Antibody design against a bacterial CHY-type domain-containing protein

A methionine at the very end of the chain marks the site on this target, a bacterial CHY-type domain-containing protein. Around it lie basic loop residues and helices bearing tyrosines and methionines. All structures and binding outcomes here are computational predictions, not experimental measurements.

Target: MVNVYGNTVDNETRCIHYQSYLDIIAIKFKCCGKYYPCYKCHNENESHATRRWSKEEFDERAILCGHCGYELTINEYMMTETCPHCKSHFNNRCKYDYHHYFRM

Starting antibody Fv, heavy chain then light chain: VH: EVQLVESGGGLVQPGGSLRLSCAASGFTVSDYYMHWVRQAPGKGLEWVGALDDDGETDYNSNLKSRFTISRDTSKNTVYLQMNSLRAEDTAVYYCARVDPERGIYGMDYWGQGTLVTVSS VL: DIQMTQSPSSLSASVGDRVTITCRASESVAFFLSWYQQKPGKAPKLLIYNANNLLSGVPSRFSGSGSGTDFTLTISSLQPEDFATYYCKQIMSNPETFGQGTKVEIK

Here is the predicted structure of the unmutated complex.
């Protein structure tokens, strides 16, 4: 079982900051190894500085599908609009926030 | 208005060193990603490296760590230190900006470039 | 390294023509592709970012499409100021790489 930390509002990793039907992913943060629904949840609940995943690390399994619990690599996540396991749709607007999580 | 001005180019012998400057105005360099890109005469564009807003750097691995990017925030200036220069490093060197906060993952402003010539 | 291959390497066209330039990546770059215009003696200018987003101030005759490995820049009605060299660029992996360029010349 994968724990998701932060200010979640349901069992599919929606949080107080992002609550659309499609906001069903959580991100593992390089700095602490914990899954959070978003960078705001991480920054509000941790005292350490955020570290971003480098491009050499994009094969790390660091994205959680909140619907089915499947863990995607960063590469897989960036290539898809849906979970490869359960086919649930992800929020495609999240790409504009990638710089908070990944070195772009 | 946003402006980037490169300087410090010139003629240098093989094995030499040179430091390029990129003076920025109209924005604060530490709020943006700052890149260096070079173009050999008559050739295409080659990415050299970048300095992110948090001070982390990333370099073209093919340049074998001969280049270092740094900044001086009090002067709003980014630097490219080039060491052990070779003839193939002859190029116009551009600095450019990326605006991550707007989700623009491309270089929206460029300087005019400065020419580096490495020749015996 | 991800190789970016542009086609064609050059083309001749007339004012008013529809121009299509392709960029093929050797590995998927998702949407992390940008298009630049460069005129002789000048720095490149960003046209399209994130595969299909038109930069503010760039004329609407420019558009980008594609994702993954196959991308297209389209100029719907070529204007005199559009004769230039066009480059695609990926940021998915180190080194970040440009295509070899496509020179658009007057016919």
């Amino acid at each position: 079982m994968v724990n998701v930390y932060g200010n979640t509002v349901d069992n599919e990793t929606r949080c107080i900051h992002y609550q659309s039907y499609l906001d069903i992913i959580a991100i593992k943060f390089k700095c602490c190894g914990k899954y959070y629904p978003c960078y705001k949840c991480h920054n509000e609940n941790e005292s350490h500085a955020t570290r971003r995943w480098s491009k050499e690390e994009f094969d790390e399994r660091a994205i959680l599908c909140g619907h089915c619990g499947y863990e995607l690599t960063i590469n897989e996540y960036m290539m898809t609009e849906t979970c490869p396991h359960c086919k649930s749709h992800f929020n495609n607007r999240c790409k504009y926030d990638y710089h908070h999580y990944f070195r772009m | 208005e946003v402006q980037l001005v490169e300087s410090g180019g010139g003629l240098v012998q093989p094995g030499g060193s040179l430091r390029l400057s990129c003076a920025a105005s109209g924005f604060t360099v530490s709020d943006y990603y700052m890149h260096w890109v070079r173009q050999a005469p008559g050739k295409g564009l080659e990415w050299v490296g970048a300095l992110d807003d948090d001070g982390e750097t990333d370099y073209n691995s093919n340049l074998k760590s001969r280049f270092t990017i740094s900044r001086d925030t009090s002067k709003n200036t980014v630097y490219l230190q080039m060491n052990s220069l070779r003839a193939e490093d002859t190029a116009v060197y551009y600095c450019a900006r990326v605006d991550p906060e707007r989700g623009i993952y491309g270089m929206d402003y460029w300087g005019q470039g400065t020419l580096v010539t490495v020749s015996s | 390294d991800i190789q970016m291959t542009q086609s064609p390497s050059s083309l001749s066209a007339s004012v008013g023509d529809r121009v299509t330039i392709t960029c093929r990546a050797s590995e998927s770059v998702a949407f992390f592709l940008s298009w630049y215009q460069q005129k002789p003696g000048k720095a490149p200018k960003l046209l399209i970012y994130n595969a299909n987003n038109l930069l503010s101030g760039v004329p609407s005759r420019f558009s980008g499409s594609g994702s993954g490995t196959d991308f297209t820049l389209t100029i719907s009605s070529l204007q005199p100021e559009d004769f230039a060299t066009y480059y695609c660029k990926q940021i998915m992996s180190n080194p970040e790489t440009f295509g070899q360029g496509t020179k658009v010349e007057i016919k």

Numbering runs sequentially along each chain. Each trial makes its swaps on the template, the best design so far, and is compared with it.

Trial 1. Heavy-chain D54L + light-chain E96H replaces acids that form salt bridges, D54 in CDR-H2 with target R52 and R103, and E96 in CDR-L3 with target K55. Affinity is expected to stay about level, so the template stands. L54 packs against R52 and H96 hydrogen-bonds to K55. Heavy-chain D52, E56 and D58 form new bridges to the arginines, which probably compensates.

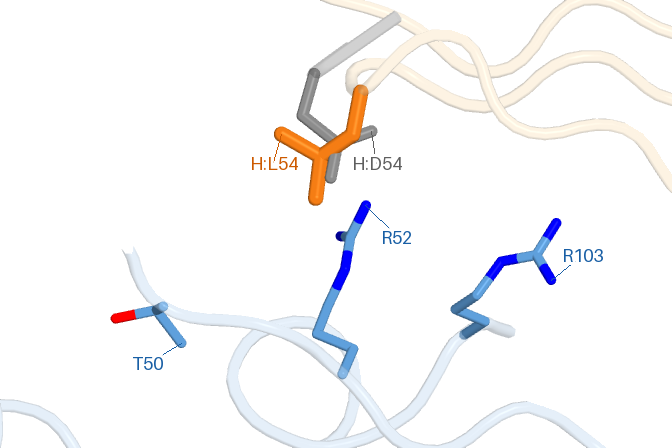
Heavy-chain D54L, with the old side chain gray, the new one orange and target T50, R52 and R103 blue. Here and below, any dashes link polar atoms that lie close in one sampled model; the description keeps to bonds found in a majority of the models.

Trial 2. Heavy-chain P100V alters a CDR-H3 proline that rests on target H99 and hydrogen-bonds to it through the backbone. Predicted affinity hardly moves, and the swap is set aside. Valine keeps the same contacts, suggesting that the proline ring is dispensable.

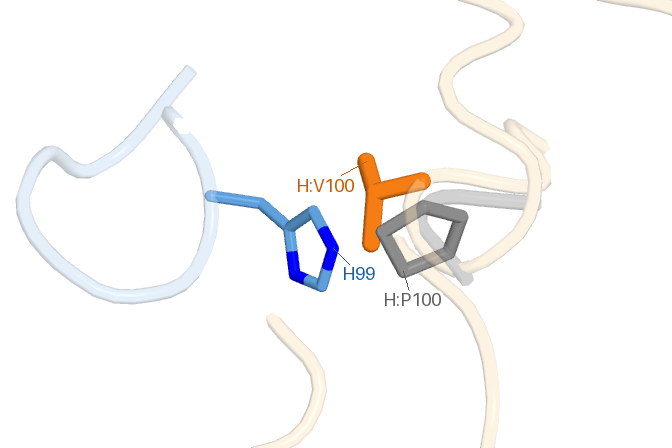
Heavy-chain P100V beside target H99.

Trial 3. Heavy-chain Y105I + light-chain A30I changes CDR-H3 and CDR-L1. Y105 hydrogen-bonds to the backbone of target K95 and H99 and packs against M104, while A30 meets target M79. The pair is expected to reduce affinity sharply and is dropped. The antibody finds no reliable placement. Isoleucine cannot make tyrosine's side-chain hydrogen bonds, a plausible cause, though added bulk at position 30 may also matter.

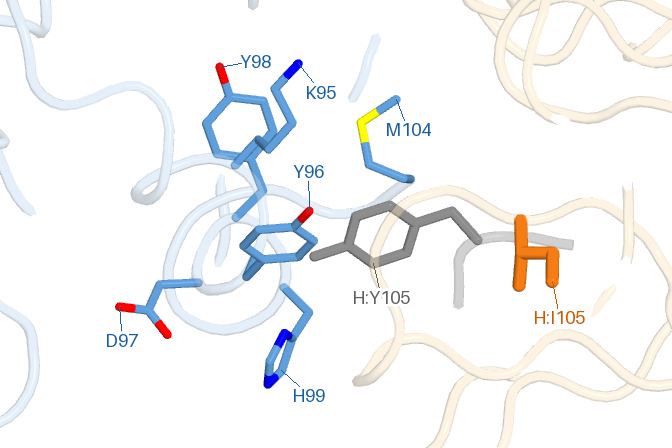
Heavy-chain Y105I with target K95 through H99 and M104.

Trial 4. In light-chain N53D + M92R, the CDR-L2 asparagine only grazes target Y96, and the CDR-L3 methionine lies against target M78. The combination is expected to enhance affinity and becomes the template. D53 hydrogen-bonds to Y96, R92 hydrogen-bonds to target N75, and heavy-chain Y105 adds a bond to the backbone of target Y98. Better polar pairing probably explains the gain, which cannot be divided between the swaps.

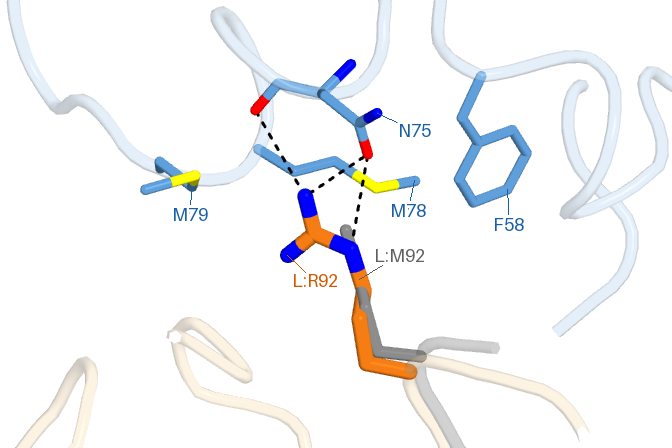
Light-chain M92R among target F58, N75, M78 and M79.

Trial 5. Heavy-chain E101W + G103S enlarges CDR-H3 residues at the fringe of the interface, E101 near target H99 and H100, and G103 near target Y96. An expected reduction in affinity leaves the template in place. W101 packs on H99, and S103 touches Y96 and bonds to its backbone. However, heavy-chain Y105 loses its backbone bonds with Y96 and Y98, so the new contacts may displace more useful ones.

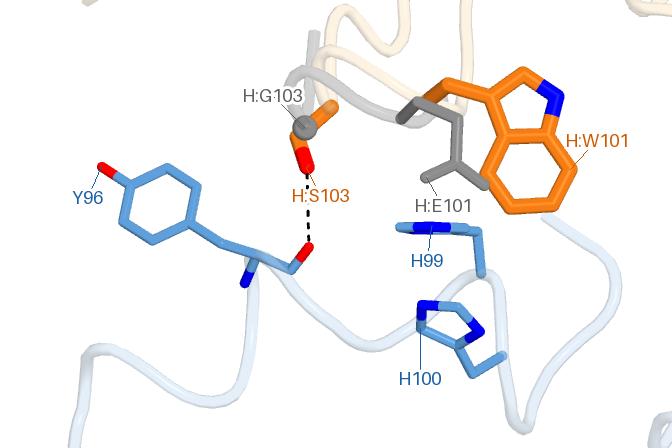
Heavy-chain E101W + G103S with target Y96, H99 and H100.

Trial 6. This trial combines heavy-chain E101K + Y105D with light-chain S28K + F31E. E101 and S28 brush the target, near H99 and M79 respectively. Y105 bonds to the target backbone at K95, Y96, Y98 and H99, and F31 packs against target K95 and Y98. The swaps are expected to reduce affinity severely, and none is kept. No dependable complex emerges. Replacing well-seated aromatic rings with acids is the likely cause, though no single swap can be blamed.

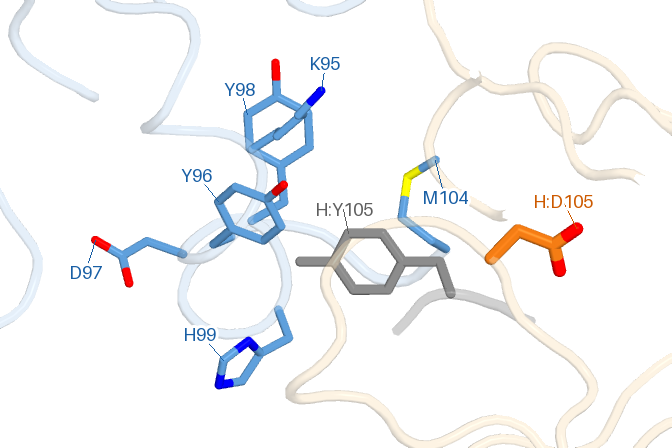
Heavy-chain Y105D with target K95 through H99 and M104.

Trial 7. Heavy-chain D52N neutralizes a CDR-H2 aspartate that forms a salt bridge with target R103. This is expected to reduce affinity, so aspartate stays. Asparagine makes only faint contact with R103. Since the two side chains are nearly the same shape, charge appears to be what counts.

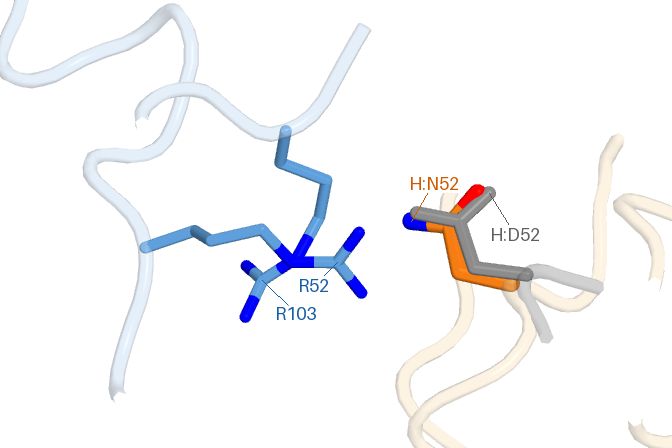
Heavy-chain D52N near target R52 and R103.

Trial 8. Heavy-chain P100V + light-chain N52E changes the proline on target H99 and a CDR-L2 asparagine with no lasting target contact. The prediction is for essentially unchanged affinity, and the template holds. V100 again preserves the H99 contacts, while E52 finds no steady partner.

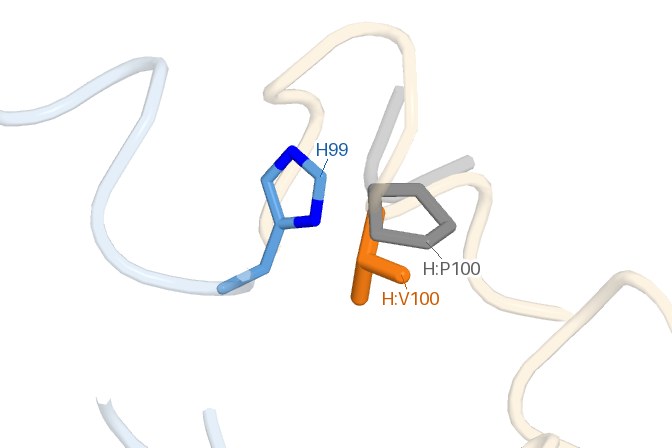
Heavy-chain P100V next to target H99.

Trial 9. Heavy-chain Y33W + light-chain E96M replaces a CDR-H1 tyrosine that hydrogen-bonds to target R52 and packs on M104, along with the glutamate paired with target K55. Little change in affinity is expected, and neither swap carries forward. W33 packs against target H99 and M104, while M96 barely reaches K55. Light-chain N94 now bonds to that lysine and the CDR-H2 salt bridges rearrange, perhaps offsetting the losses.

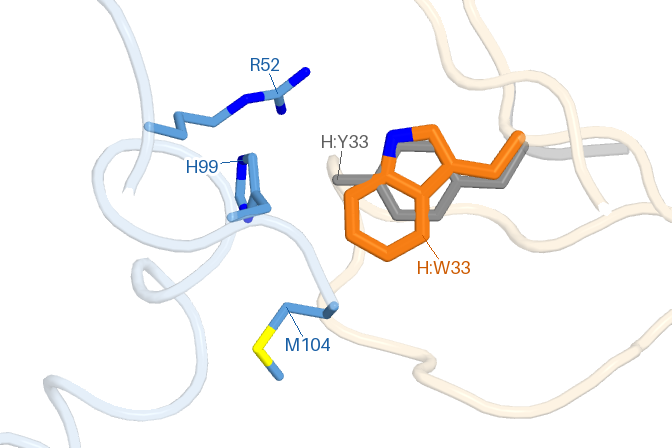
Heavy-chain Y33W with target R52, H99 and M104.

Trial 10. Heavy-chain M107L + light-chain D53N alters a CDR-H3 methionine with no steady target contact and reverts the aspartate bonded to target Y96. Together they are expected to reduce affinity and are discarded. L107 also stays clear of the target, N53 only skims Y96, and heavy-chain Y105 loses its bond to target Y98. The reversion is the likelier cause, although an indirect effect of M107L remains possible.

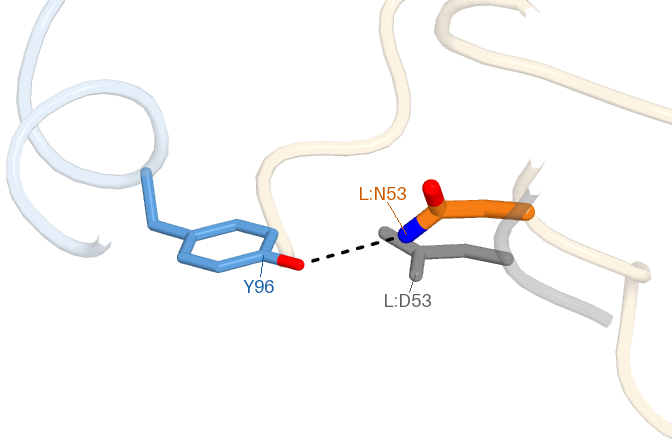
Light-chain D53N beside target Y96.

Trial 11. Light-chain D53M changes only the aspartate that hydrogen-bonds to target Y96. The swap is expected to reduce affinity, and D53 remains. Methionine scarcely meets the tyrosine. With asparagine also failing to hold the bond, this position seems to favor a charged acceptor.

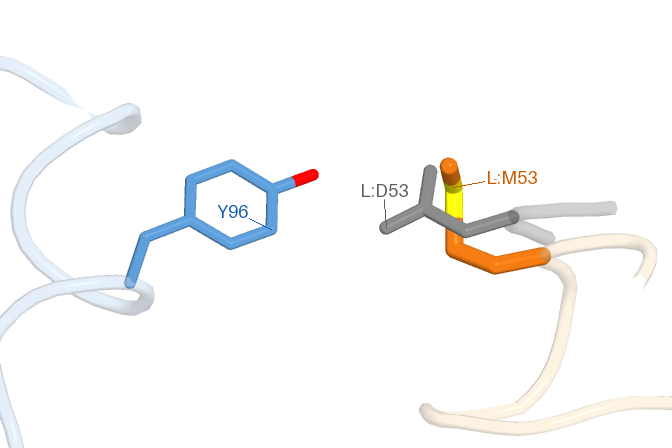
Light-chain D53M beside target Y96.

Trial 12. Heavy-chain D54Y + P100V replaces the aspartate bridging target R52 and R103 and the proline against target H99. The new template comes from this pair, which is expected to enhance affinity. Y54 packs on R52, V100 keeps the H99 contacts, and heavy-chain D52 and E56 gain bridges to R52 and R103 respectively. Heavy-chain Y33 trades its bond to R52 for one to the backbone of target M104. Aromatic rings pair well with arginine, and P100V was neutral earlier, so Y54 is the likelier contributor, though it is never tested alone.

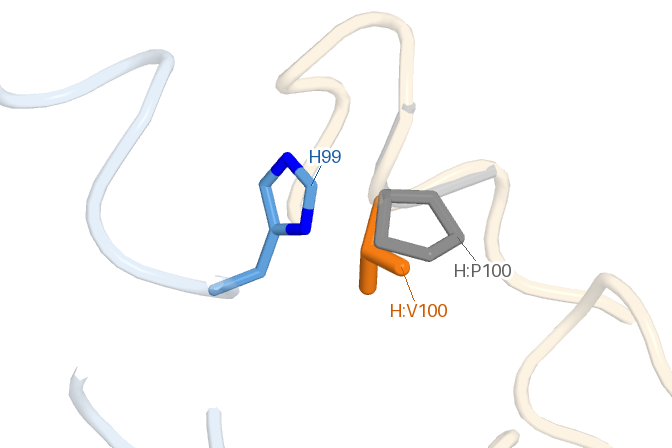
Heavy-chain P100V against target H99.

Trial 13. Heavy-chain Y32H + G106A accompanies light-chain N50L + I91L. Neither heavy-chain residue holds a target contact. N50 in CDR-L2 grazes target K95 and Y96, and I91 in CDR-L3 bonds through its backbone to target K55. The set is expected to enhance affinity, and all of it enters the template. L50 packs on Y96, and L91 keeps its bond while reaching target M104. Heavy-chain Y105 settles against target Y98 and H99. Closer nonpolar packing probably helps, but H32 and A106, still without contacts, could act indirectly.

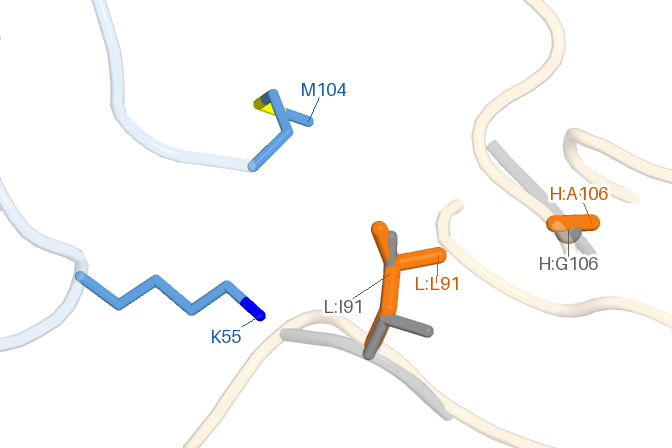
Light-chain I91L and heavy-chain G106A with target K55 and M104.

Trial 14. Heavy-chain D58Y + light-chain S28V replaces a CDR-H2 aspartate now bridged to target R103 and a CDR-L1 serine barely meeting target M79. A large reduction in affinity is expected, so the template stays. Y58 packs on R103 and V28 on M79, but heavy-chain E56 loses its packing with R103, as does light-chain L91 with target M104. R103 may need charge more than an aromatic neighbor, although S28V could share responsibility.

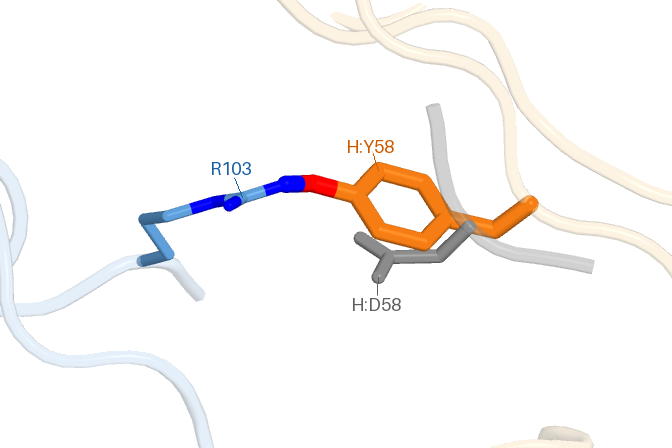
Heavy-chain D58Y beside target R103.

Trial 15. Light-chain F32L shrinks a CDR-L1 residue that packs against target M78, Y98 and M104. The swap is expected to enhance affinity and is adopted. Leucine retains only M104, while light-chain A30 comes to rest on M78. The smaller side chain may let the loop sit more comfortably, but the contacts alone do not explain the gain.

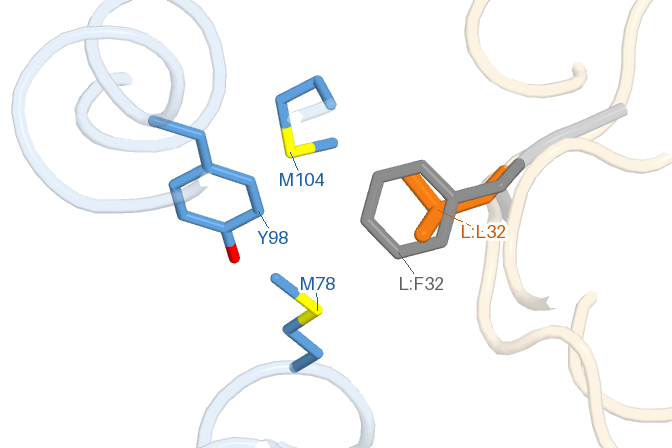
Light-chain F32L with target M78, Y98 and M104.

The best design overall carries heavy-chain Y32H + D54Y + P100V + G106A and light-chain F32L + N50L + N53D + I91L + M92R. Its interface is confidently modelled, and it is expected to enhance affinity greatly over the start.

Final design: VH: EVQLVESGGGLVQPGGSLRLSCAASGFTVSDHYMHWVRQAPGKGLEWVGALDDYGETDYNSNLKSRFTISRDTSKNTVYLQMNSLRAEDTAVYYCARVDVERGIYAMDYWGQGTLVTVSS VL: DIQMTQSPSSLSASVGDRVTITCRASESVAFLLSWYQQKPGKAPKLLIYLANDLLSGVPSRFSGSGSGTDFTLTISSLQPEDFATYYCKQLRSNPETFGQGTKVEIK

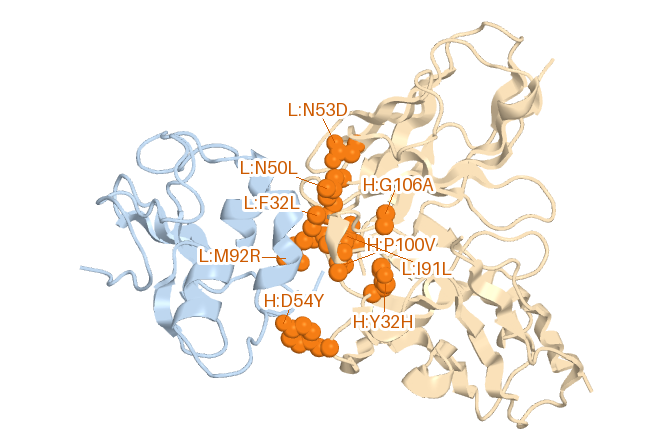
The final complex, with the target pale blue, the antibody pale orange and side chains that differ from the start as orange spheres.

The predictions favor tyrosine at heavy-chain 105, bonded to the target backbone between K95 and H99, with light-chain F31 packing nearby. Target R52 and R103 suit acids at heavy-chain 52, 53, 56 and 58, with tyrosine at 54. Target Y96 favors aspartate at light-chain 53, with leucine at 50 alongside. Light-chain leucines at 32 and 91 fit target M104, and light-chain R92 supplies a partner for target N75. Heavy-chain 33 and 100 and light-chain 96 appear more tolerant.

The predictions argue against removing the charge at heavy-chain 52 or light-chain 53. On evidence from combined swaps only, they also discourage replacing heavy-chain Y105 or D58, putting an acid at light-chain 31, or enlarging heavy-chain 101 and 103 together.